User: The target is a DUF2203 domain-containing protein from unclassified Cyanobacteriota.

Target sequence: MPAQAPTKKFFSLEEAVALLPFVRATFAEAHKAMLPLRDEVILYKRLQQSREEEALDYDDPDLVAINQILEEKISAYEDLFRLWIGKLTDKGIQVKQFEKGLIDFPYRSADTGEEYLLCWHLKDDGLFYFHGPNEGFAGRKPITLLPE

Starting nanobody, numbered sequentially along the chain: QVQLVETGGGLVQTGGSLRLSCKASGRTSRIKTMGWFRQAPGKERDFVAKIEWEDGETTYADSVKGRFTISRDNASNMVYLLMNNLKPEDTAVYYCAASGRNGEYTYSELLYNYWGQGTQVTVSS

Predicted starting complex, target first:
């Protein structure tokens, strides 16, 4: 059967935990592979800022050239970004911030039918937090409070 | 080549509202996405909202969904952020940003080419 991206997949806690080694490996490899291009984007952002402080008008030829190169580097970075993210989103995982390794696993309480997001990022030692769909990383709560 | 200027920041009480504005000037025809980011003291700059120029599709950070609304006026090259039900946690410098790309994953600040100088929003208790 052809692979189908789930429109909406809900994870059990056990399923999500079992995927953490795969998620960690994916981010580790992705970040390493993208580092040179990330460094170029950062370099050209610094050149852009420096030239903007010196330019007399927005048609400055050096600024135009820097902006074009920056656009090309950002485009290449986004293309690789999409490639690596696809490995996670094809499994139904939501990627909220790629650079920080911030992801959510959609979860639905069997008891209430309410939806939550099991929340993890690279600095977490395990899947220990969740939040509501409108609360984000800053609003995450200990998994011990997760409605079943 | 693109200049972005934010206005509308200020001091507001918890539960209050503010509307931020961002004027884009220069070579604006290449802009495909505009967004808002914010940076709280001692924290990294975080995504808030974006709007895609062609279809008007909007995306919001989870922490602001239902409270913030991004909109644009194509004729004036203006982007707005209406912030309702503000909380002390919303205190930050808010930056307008623009990208020459439409991207599903334009959450990352690295994907935005052009930035404003920022406007301070302070939410008091």
């Amino acid at each position: 059967m052809p692979a189908q991206a789930p429109t909406k997949k809900f994870f059990s806690l056990e399923e999500a935990v079992a995927l953490l080694p795969f998620v960690r490996a994916t981010f580790a490899e992705a970040h390493k592979a993208m580092l040179p291009l990330r460094d170029e984007v950062i370099l050209y952002k610094r050149l852009q800022q420096s030239r903007e402080e010196e330019a007399l008008d927005y048609d400055d030829p050096d600024l135009v050239a820097i902006n074009q190169i920056l656009e090309e580097k950002i485009s290449a970075y986004e293309d690789l970004f999409r490639l690596w993210i696809g490995k996670l989103t094809d499994k139904g995982i939501q990627v909220k911030q790629f650079e920080k390794g911030l992801i959510d696993f959609p979860y639905r309480s069997a008891d209430t039918g309410e939806e939550y997001l099991l929340c993890w990022h690279l600095k977490d030692d395990g899947l220990f937090y969740f939040h509501g769909p409108n609360e984000g990383f800053a609003g995450r709560k200990p998994i011990t409070l997760l409605p079943e | 080549q693109v200049q972005l200027v934010e206005t509308g920041g200020g001091l507001v009480q918890t539960g209050g509202s503010l509307r931020l504005s961002c004027k884009a000037s220069g070579r604006t025809s290449r802009i495909k996405t505009m967004g808002w980011f914010r940076q709280a003291p001692g924290k990294e700059r975080d995504f808030v909202a974006k709007i895609e120029w062609e279809d008007g599709e909007t995306t919001y950070a989870d922490s602001v969904k239902g409270r913030f609304t991004i909109s644009r006026d194509n004729a004036s090259n203006m982007v707005y952020l209406l912030m309702n039900n503000l909380k002390p946690e919303d205190t930050a410098v808010y930056y307008c940003a623009a990208s020459g790309r439409n991207g599903e994953y334009t959450y990352s600040e690295l994907l935005y080419n052009y930035w404003g100088q920022g406007t301070q929003v302070t939410v008091s208790s």

Reply: Every structure and outcome here is computed, so the verdicts reflect predicted interfaces rather than measured affinities.

User: Assume L110Y and L111W are introduced in the binder's CDR3. Is binding predicted to drop?

Reply: Yes, it's predicted to drop sharply. In the parent, the best design so far, Leu110 rests against the target's Arg38, Lys45 and Tyr77, and Leu111 against Ile74, Tyr77, Glu78 and Phe81. The variant cannot be placed reliably on the target. The larger rings may crowd these helices, though either swap could be responsible.

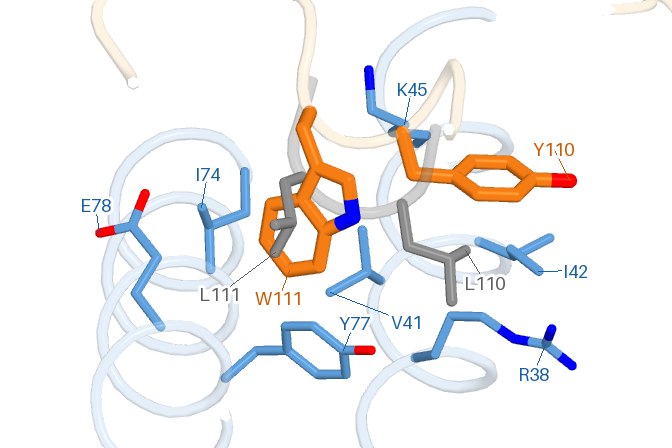
L110Y and L111W near the target's Lys45, Ile74 and Tyr77, with old side chains gray, new ones orange and target residues blue. Throughout, dashed lines are the polar contacts of just the one model drawn; the text goes by what most predictions agree on, which may be fewer bonds.

User: Would G26R, in CDR1, make a stronger or a weaker candidate?

Reply: Neither; it seems equivalent, so the parent stays. Gly26 only grazes the target's Tyr58, and arginine finds no lasting partner. The binder's Arg101 loses a salt bridge to Asp79 at no apparent cost.

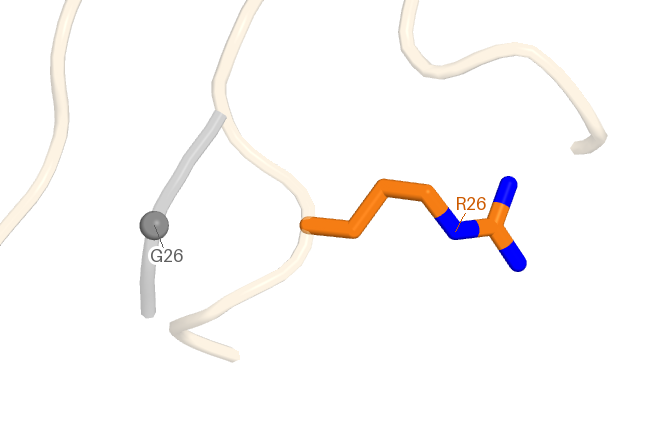
G26R, with the old binder overlaid on the new pose and no target residue near enough to show.

User: How does predicted affinity change with Y105H, T106S, S108T and Y112R, all in CDR3?

Reply: Predicted affinity falls steeply. In the parent, Tyr105 lies against the target's Phe81, Arg82 and Ile85, Thr106 skims Glu78, Ser108 hydrogen-bonds to Glu99, and Tyr112's backbone bonds to Lys45. The variant has no dependable binding arrangement, and this round cannot apportion the blame.

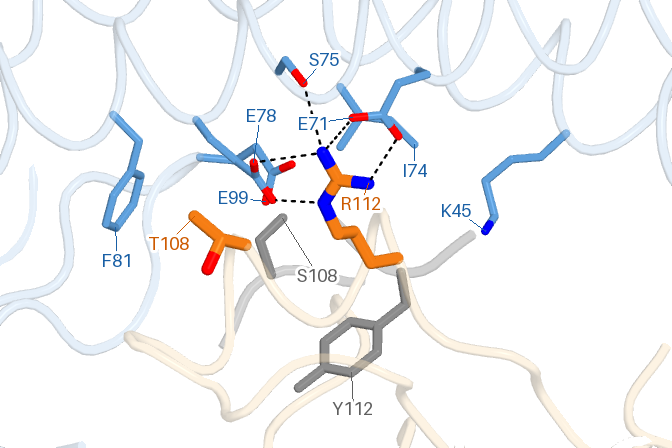
Y112R and S108T, with target residues including Lys45, Phe81 and Glu99.

User: Suppose CDR3 takes Y105S, Y107E, L111H and Y114H. Is binding predicted to drop?

Reply: Yes, the predicted drop is large, and no trustworthy complex emerges. Besides replacing Tyr105 and Leu111, this removes Tyr107, which leans on the target's Lys96, and Tyr114, which brushes Gln48 and Asn67. Together, the swaps probably strip away too much nonpolar surface.

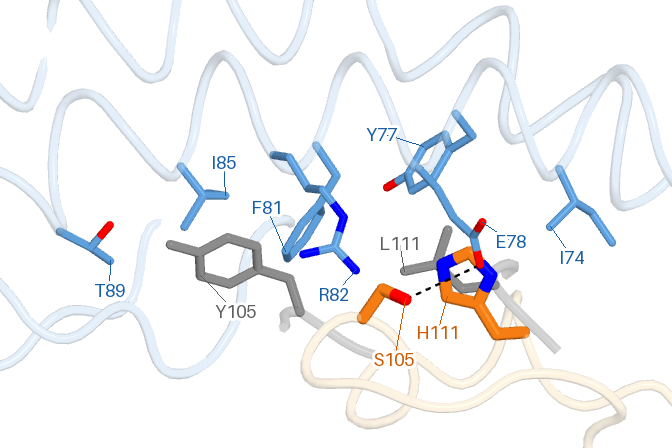
L111H and Y105S beside the target's Ile74, Tyr77, Phe81 and Ile85.

User: Would G103S with L111F, both in CDR3, be a stronger or a weaker candidate?

Reply: Stronger, it seems, and this becomes the parent. Gly103 hardly reaches the target's Glu78, whereas serine hydrogen-bonds to it. Phe111 keeps leucine's contacts with Ile74, Tyr77 and Glu78, and the binder's Arg101 gains a salt bridge to Glu71. A donor for the acid and a ring for the hydrophobic patch both make sense, but their contributions cannot be separated.

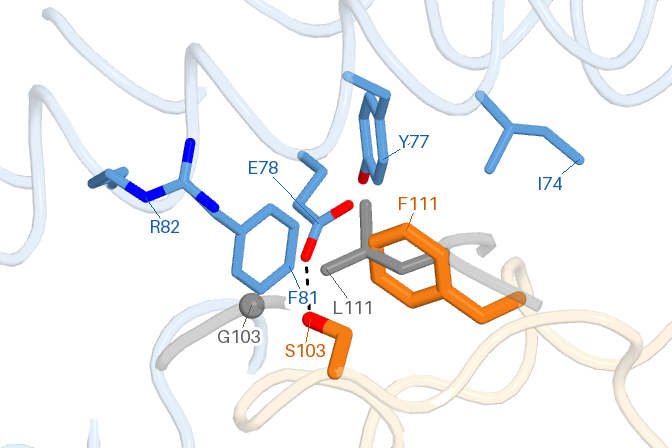
L111F and G103S with the target's Ile74, Tyr77, Glu78 and Phe81.

User: Describe the change in predicted affinity from Y105G with Y114R.

Reply: Predicted affinity falls. Tyr105 covers the target's Glu78, Phe81, Arg82 and Ile85, while glycine only just reaches Phe81. Arg114 replaces tyrosine's hydrogen bond and packing at the target's Glu52 with a salt bridge. The lost ring at 105 is a plausible cause, though it isn't tested alone.

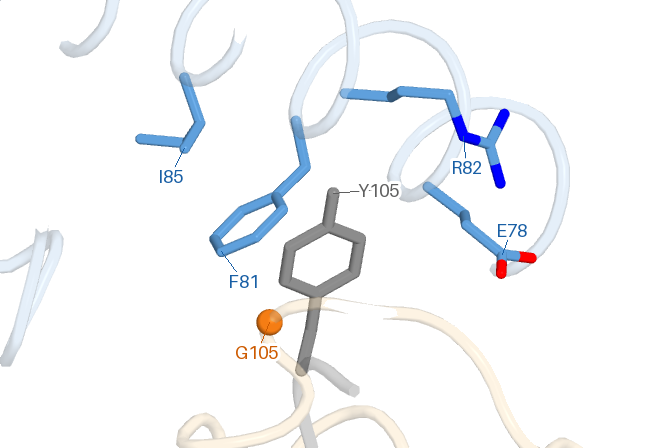
Y105G opposite the target's Glu78, Phe81, Arg82 and Ile85.

User: Assume L110I is introduced. Is binding predicted to drop?

Reply: No, it's predicted to rise, and the swap is carried forward. Isoleucine gives up leucine's contact with the target's Arg38 but keeps Val41, Ile42, Tyr77 and the backbone hydrogen bond to Lys45. Its branched shape may suit this hydrophobic spot better, though the contacts alone don't explain the gain.

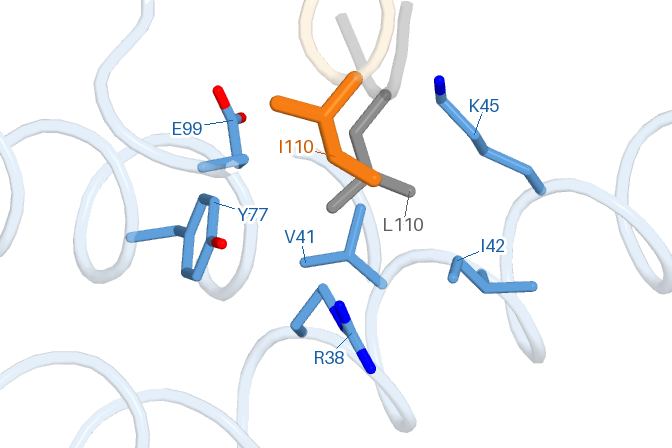
L110I among the target's Arg38, Val41, Ile42, Lys45 and Tyr77.

User: Would E109Y with F111Y, in CDR3, be a stronger or a weaker candidate?

Reply: Weaker, it seems. Glu109 scarcely meets the target's Lys45, whereas Tyr109 nestles against Ile42 and Lys45 and bonds to the latter through its backbone. But Tyr111 loses Ile74 and Phe81, both of which phenylalanine touches in the parent. A hydroxyl may be unwelcome in that greasy patch, although the pairing leaves this uncertain.

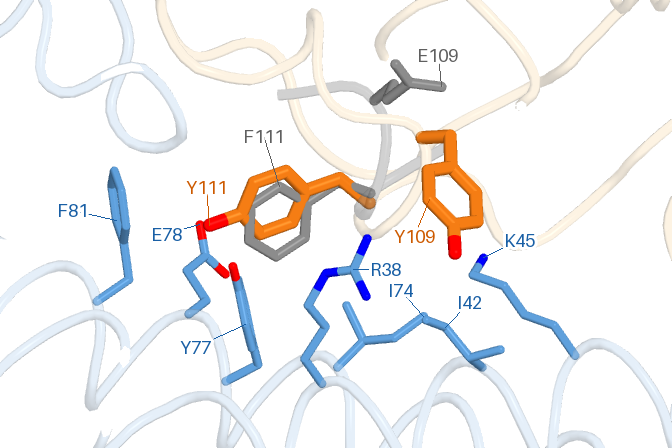
F111Y and E109Y with the target's Ile42, Lys45, Ile74 and Phe81.

User: What does E109D do to predicted affinity?

Reply: Predicted affinity holds steady, and the parent is kept. Glutamate's faint contact with the target's Lys45 goes, and the shorter aspartate sits near the like-charged Glu99 without an evident penalty. Neither acid appears to contribute much.

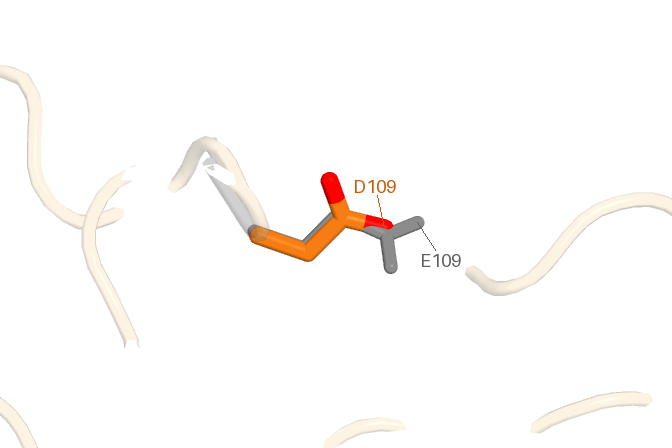
E109D, with no target residue close enough to draw.

User: Assume S103Q is introduced. Is binding predicted to drop?

Reply: Yes, it's predicted to drop a long way. Glutamine keeps serine's hydrogen bond to the target's Glu78 and adds packing there, so local contacts don't account for it. Elsewhere, the binder's Asp46 loses its salt bridge to Lys100, and Gln1 and Tyr114 lose contacts with the target's Glu52. Perhaps the longer side chain nudges the binder out of position.

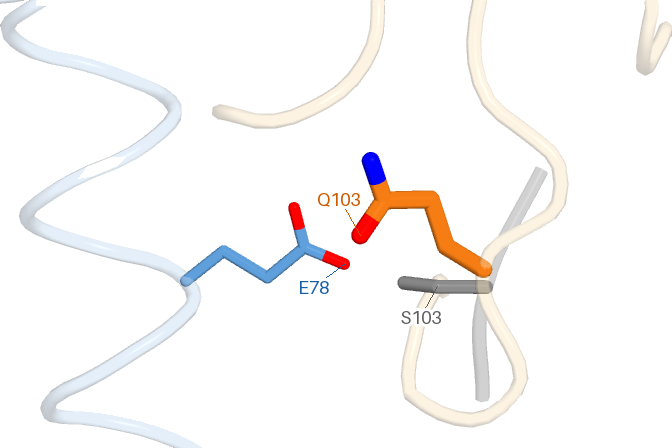
S103Q next to the target's Glu78.

User: Is the G26P variant a stronger or a weaker candidate?

Reply: Neither; it seems equivalent and isn't adopted. Proline lacks even glycine's light touch on the target's Tyr58. The binder's Arg30 takes over from Arg27 against that tyrosine, so CDR1 appears able to adjust.

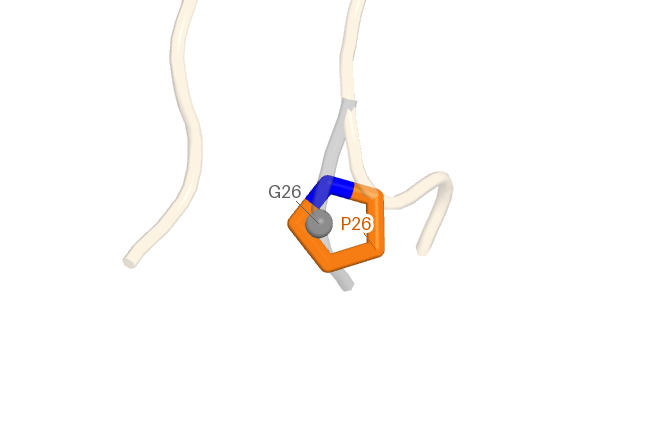
G26P, with no target residue within drawing range.

User: Describe the change in predicted affinity from Y105K with Y107K.

Reply: Predicted affinity falls heavily. Lys105 forms a salt bridge with the target's Glu78 and still meets Phe81, but loses Arg82 and Ile85. Tyr107 lightly touches Phe81, Ile85 and the stretch from Val95 to Phe98, while Lys107 only brushes Lys96, and the binder shifts on the target. A new charge pair apparently cannot make up for the missing rings.

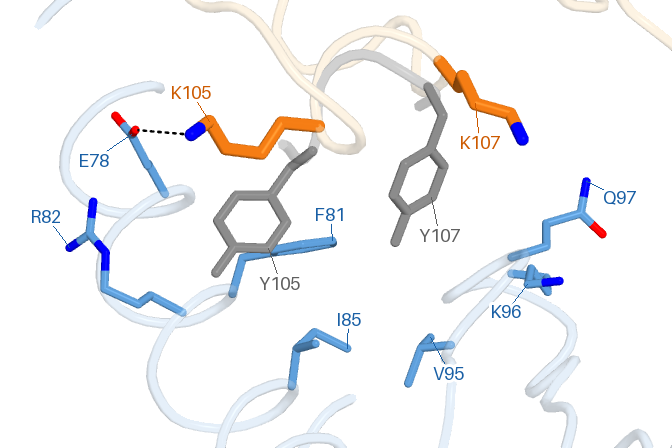
Y105K and Y107K with the target's Glu78, Phe81, Ile85 and Lys96.

User: Suppose R101Q is made in CDR3. Is binding predicted to drop?

Reply: Yes, it's predicted to drop. Arg101 forms salt bridges with the target's Glu71 and Glu78 while lying against Ile74. Glutamine fits along Ile74, Ser75 and Glu78 but carries no charge. Although the binder's Arg30 picks up Glu71, this acidic helix face seems to favor a positive charge at 101.

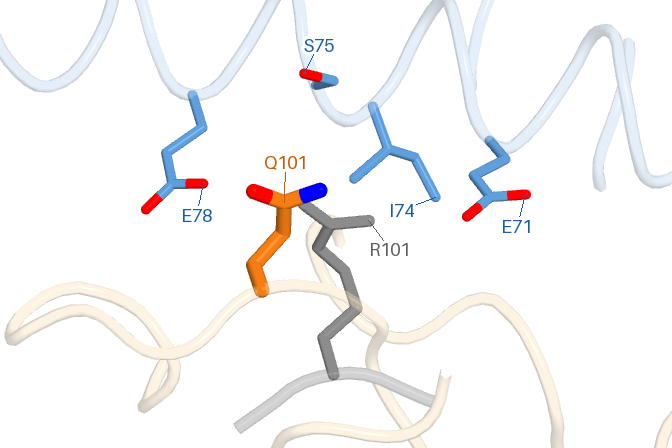
R101Q facing the target's Glu71, Ile74, Ser75 and Glu78.

User: Would G26I make a stronger or a weaker candidate?

Reply: Neither; it seems level with the parent, which stays. Glycine's slight contact with the target's Tyr58 disappears, and isoleucine makes no stable replacement. With arginine and proline also neutral, position 26 looks peripheral.

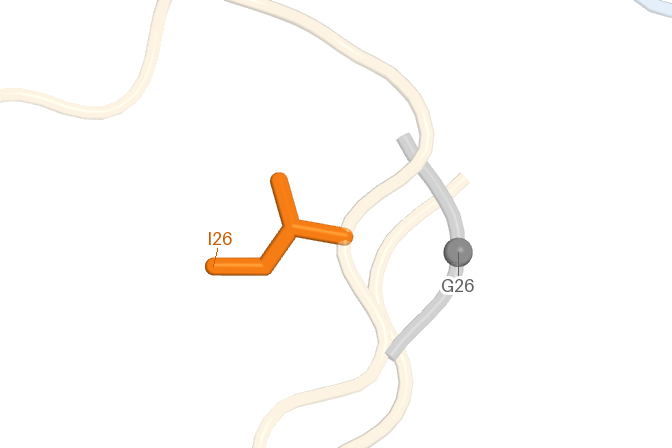
G26I, with the old binder superimposed on the new pose and no target residue near enough to show.

User: How does predicted affinity respond to F111H?

Reply: Predicted affinity falls sharply. Histidine still meets the target's Tyr77, Glu78 and Phe81, and even hydrogen-bonds to Glu78, but it loses Ile74. A smaller, polar ring is probably a poor match for this largely hydrophobic site.

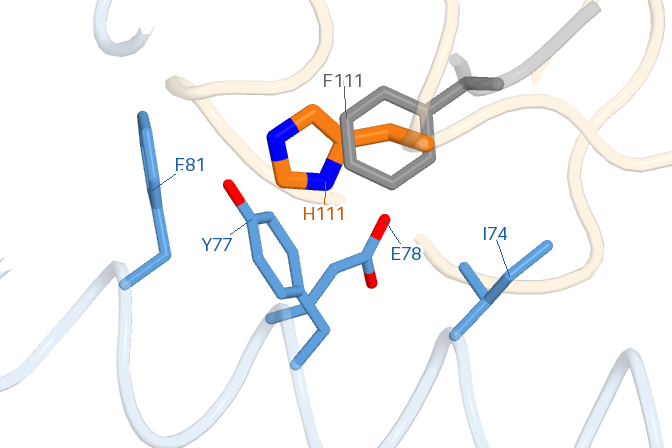
F111H against the target's Ile74, Tyr77, Glu78 and Phe81.

User: Assume Y112R is introduced on its own. Is binding predicted to drop?

Reply: Yes, predicted binding drops steeply, leaving no credible docked arrangement. Tyr112 bonds to the target's Lys45 through its backbone, which arginine could also do, so that contact doesn't explain the result. The ring may support CDR3's shape, or the added charge may be unfavorable near the lysine. This swap could also have been enough to sink the third round.

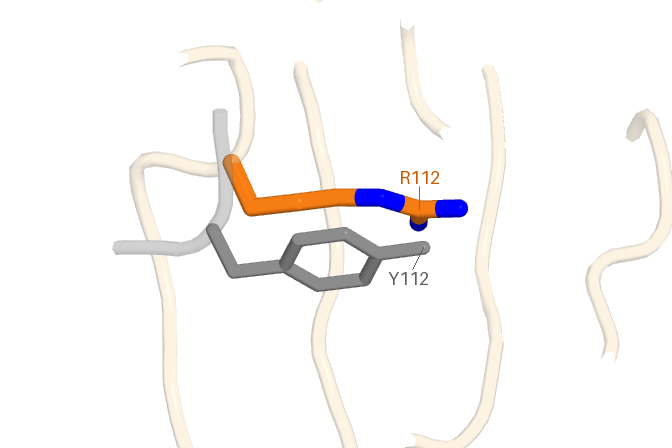
Y112R, with no target residue close enough to appear.

User: Would F111M be a stronger or a weaker candidate?

Reply: Weaker, it seems. Methionine keeps the target's Glu78 and Phe81 but lets go of Ile74 and Tyr77. Being hydrophobic is apparently not sufficient: the tyrosine and histidine variants also lose Ile74, which both leucine and phenylalanine reach.

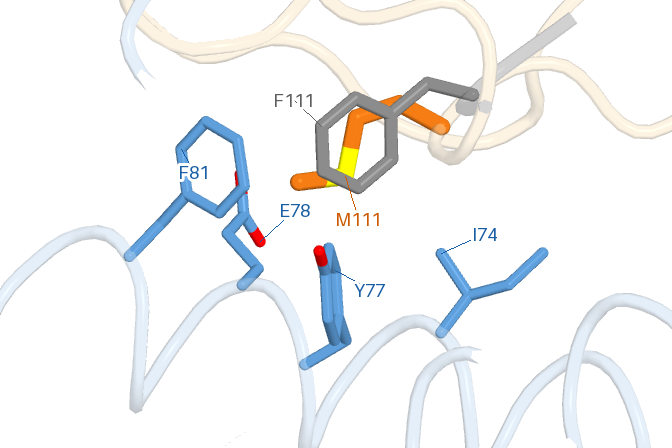
F111M with the target's Ile74, Tyr77, Glu78 and Phe81.

User: Describe the change in predicted affinity from E52R in CDR2, together with S99A, S103N and S108N in CDR3.

Reply: Predicted affinity rises, making this the new parent. The binder's positions 52 and 99 have no persistent target contact before or after. Asn103 keeps the hydrogen bond to the target's Glu78 and adds packing, as glutamine does, but with a shorter side chain. Asn108, like serine, touches Phe81 and hydrogen-bonds to Glu99. The contacts don't settle why the design improves, and no single swap can take the credit.

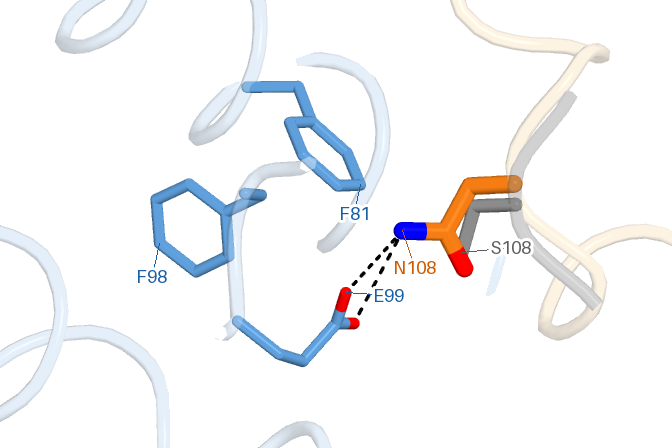
S108N beside the target's Phe81, Phe98 and Glu99.

User: Which design comes out best overall?

Reply: That last one, carrying E52R, S99A, G103N, S108N, L110I and L111F relative to the start. It is predicted to bind far better than the starting nanobody, and its interface is modelled with confidence.

Final sequence: QVQLVETGGGLVQTGGSLRLSCKASGRTSRIKTMGWFRQAPGKERDFVAKIRWEDGETTYADSVKGRFTISRDNASNMVYLLMNNLKPEDTAVYYCAAAGRNNEYTYNEIFYNYWGQGTQVTVSS

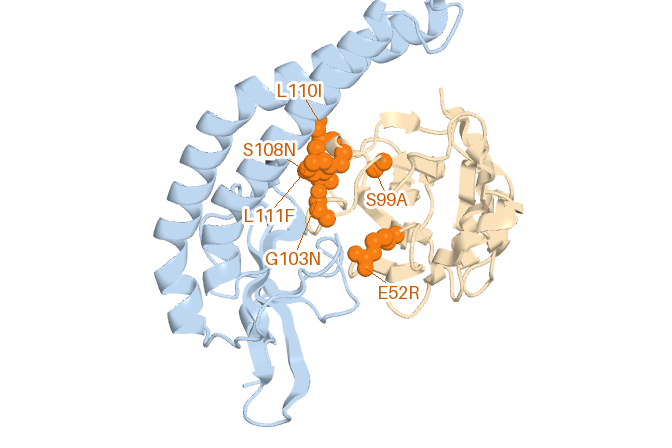
The whole final complex, with the target pale blue, the binder pale orange and side chains that differ from the start as orange spheres.

User: What does this target want from a binder?

Reply: The predictions favor a CDR3 that covers the nonpolar parts of the target's helices. That means isoleucine at 110 against Val41, Ile42 and Tyr77, phenylalanine at 111 against Ile74 and Phe81, and tyrosine at 105 over Phe81, Arg82 and Ile85, although 105 is only changed in combinations. They also favor keeping Tyr112, whose backbone bonds to Lys45.

Around that core, the favored design answers the target's acids with Arg101 for Glu71 and Glu78, and with short hydrogen-bonding side chains at 103 for Glu78 and at 108 for Glu99. Its Tyr107 bonds to the backbone of the target's Val95 and its Tyr114 to the target's Glu52, while framework Glu44 and Asp62 pair with Lys100 and Lys96. Position 26 tolerates varied side chains, and 109 accepts either acid.

The predictions argue against glutamine at 101 or 103, histidine or methionine at 111, arginine at 112, and bulky rings at 110 and 111 together. They also discourage trading nonpolar coverage for an extra hydrogen bond or salt bridge.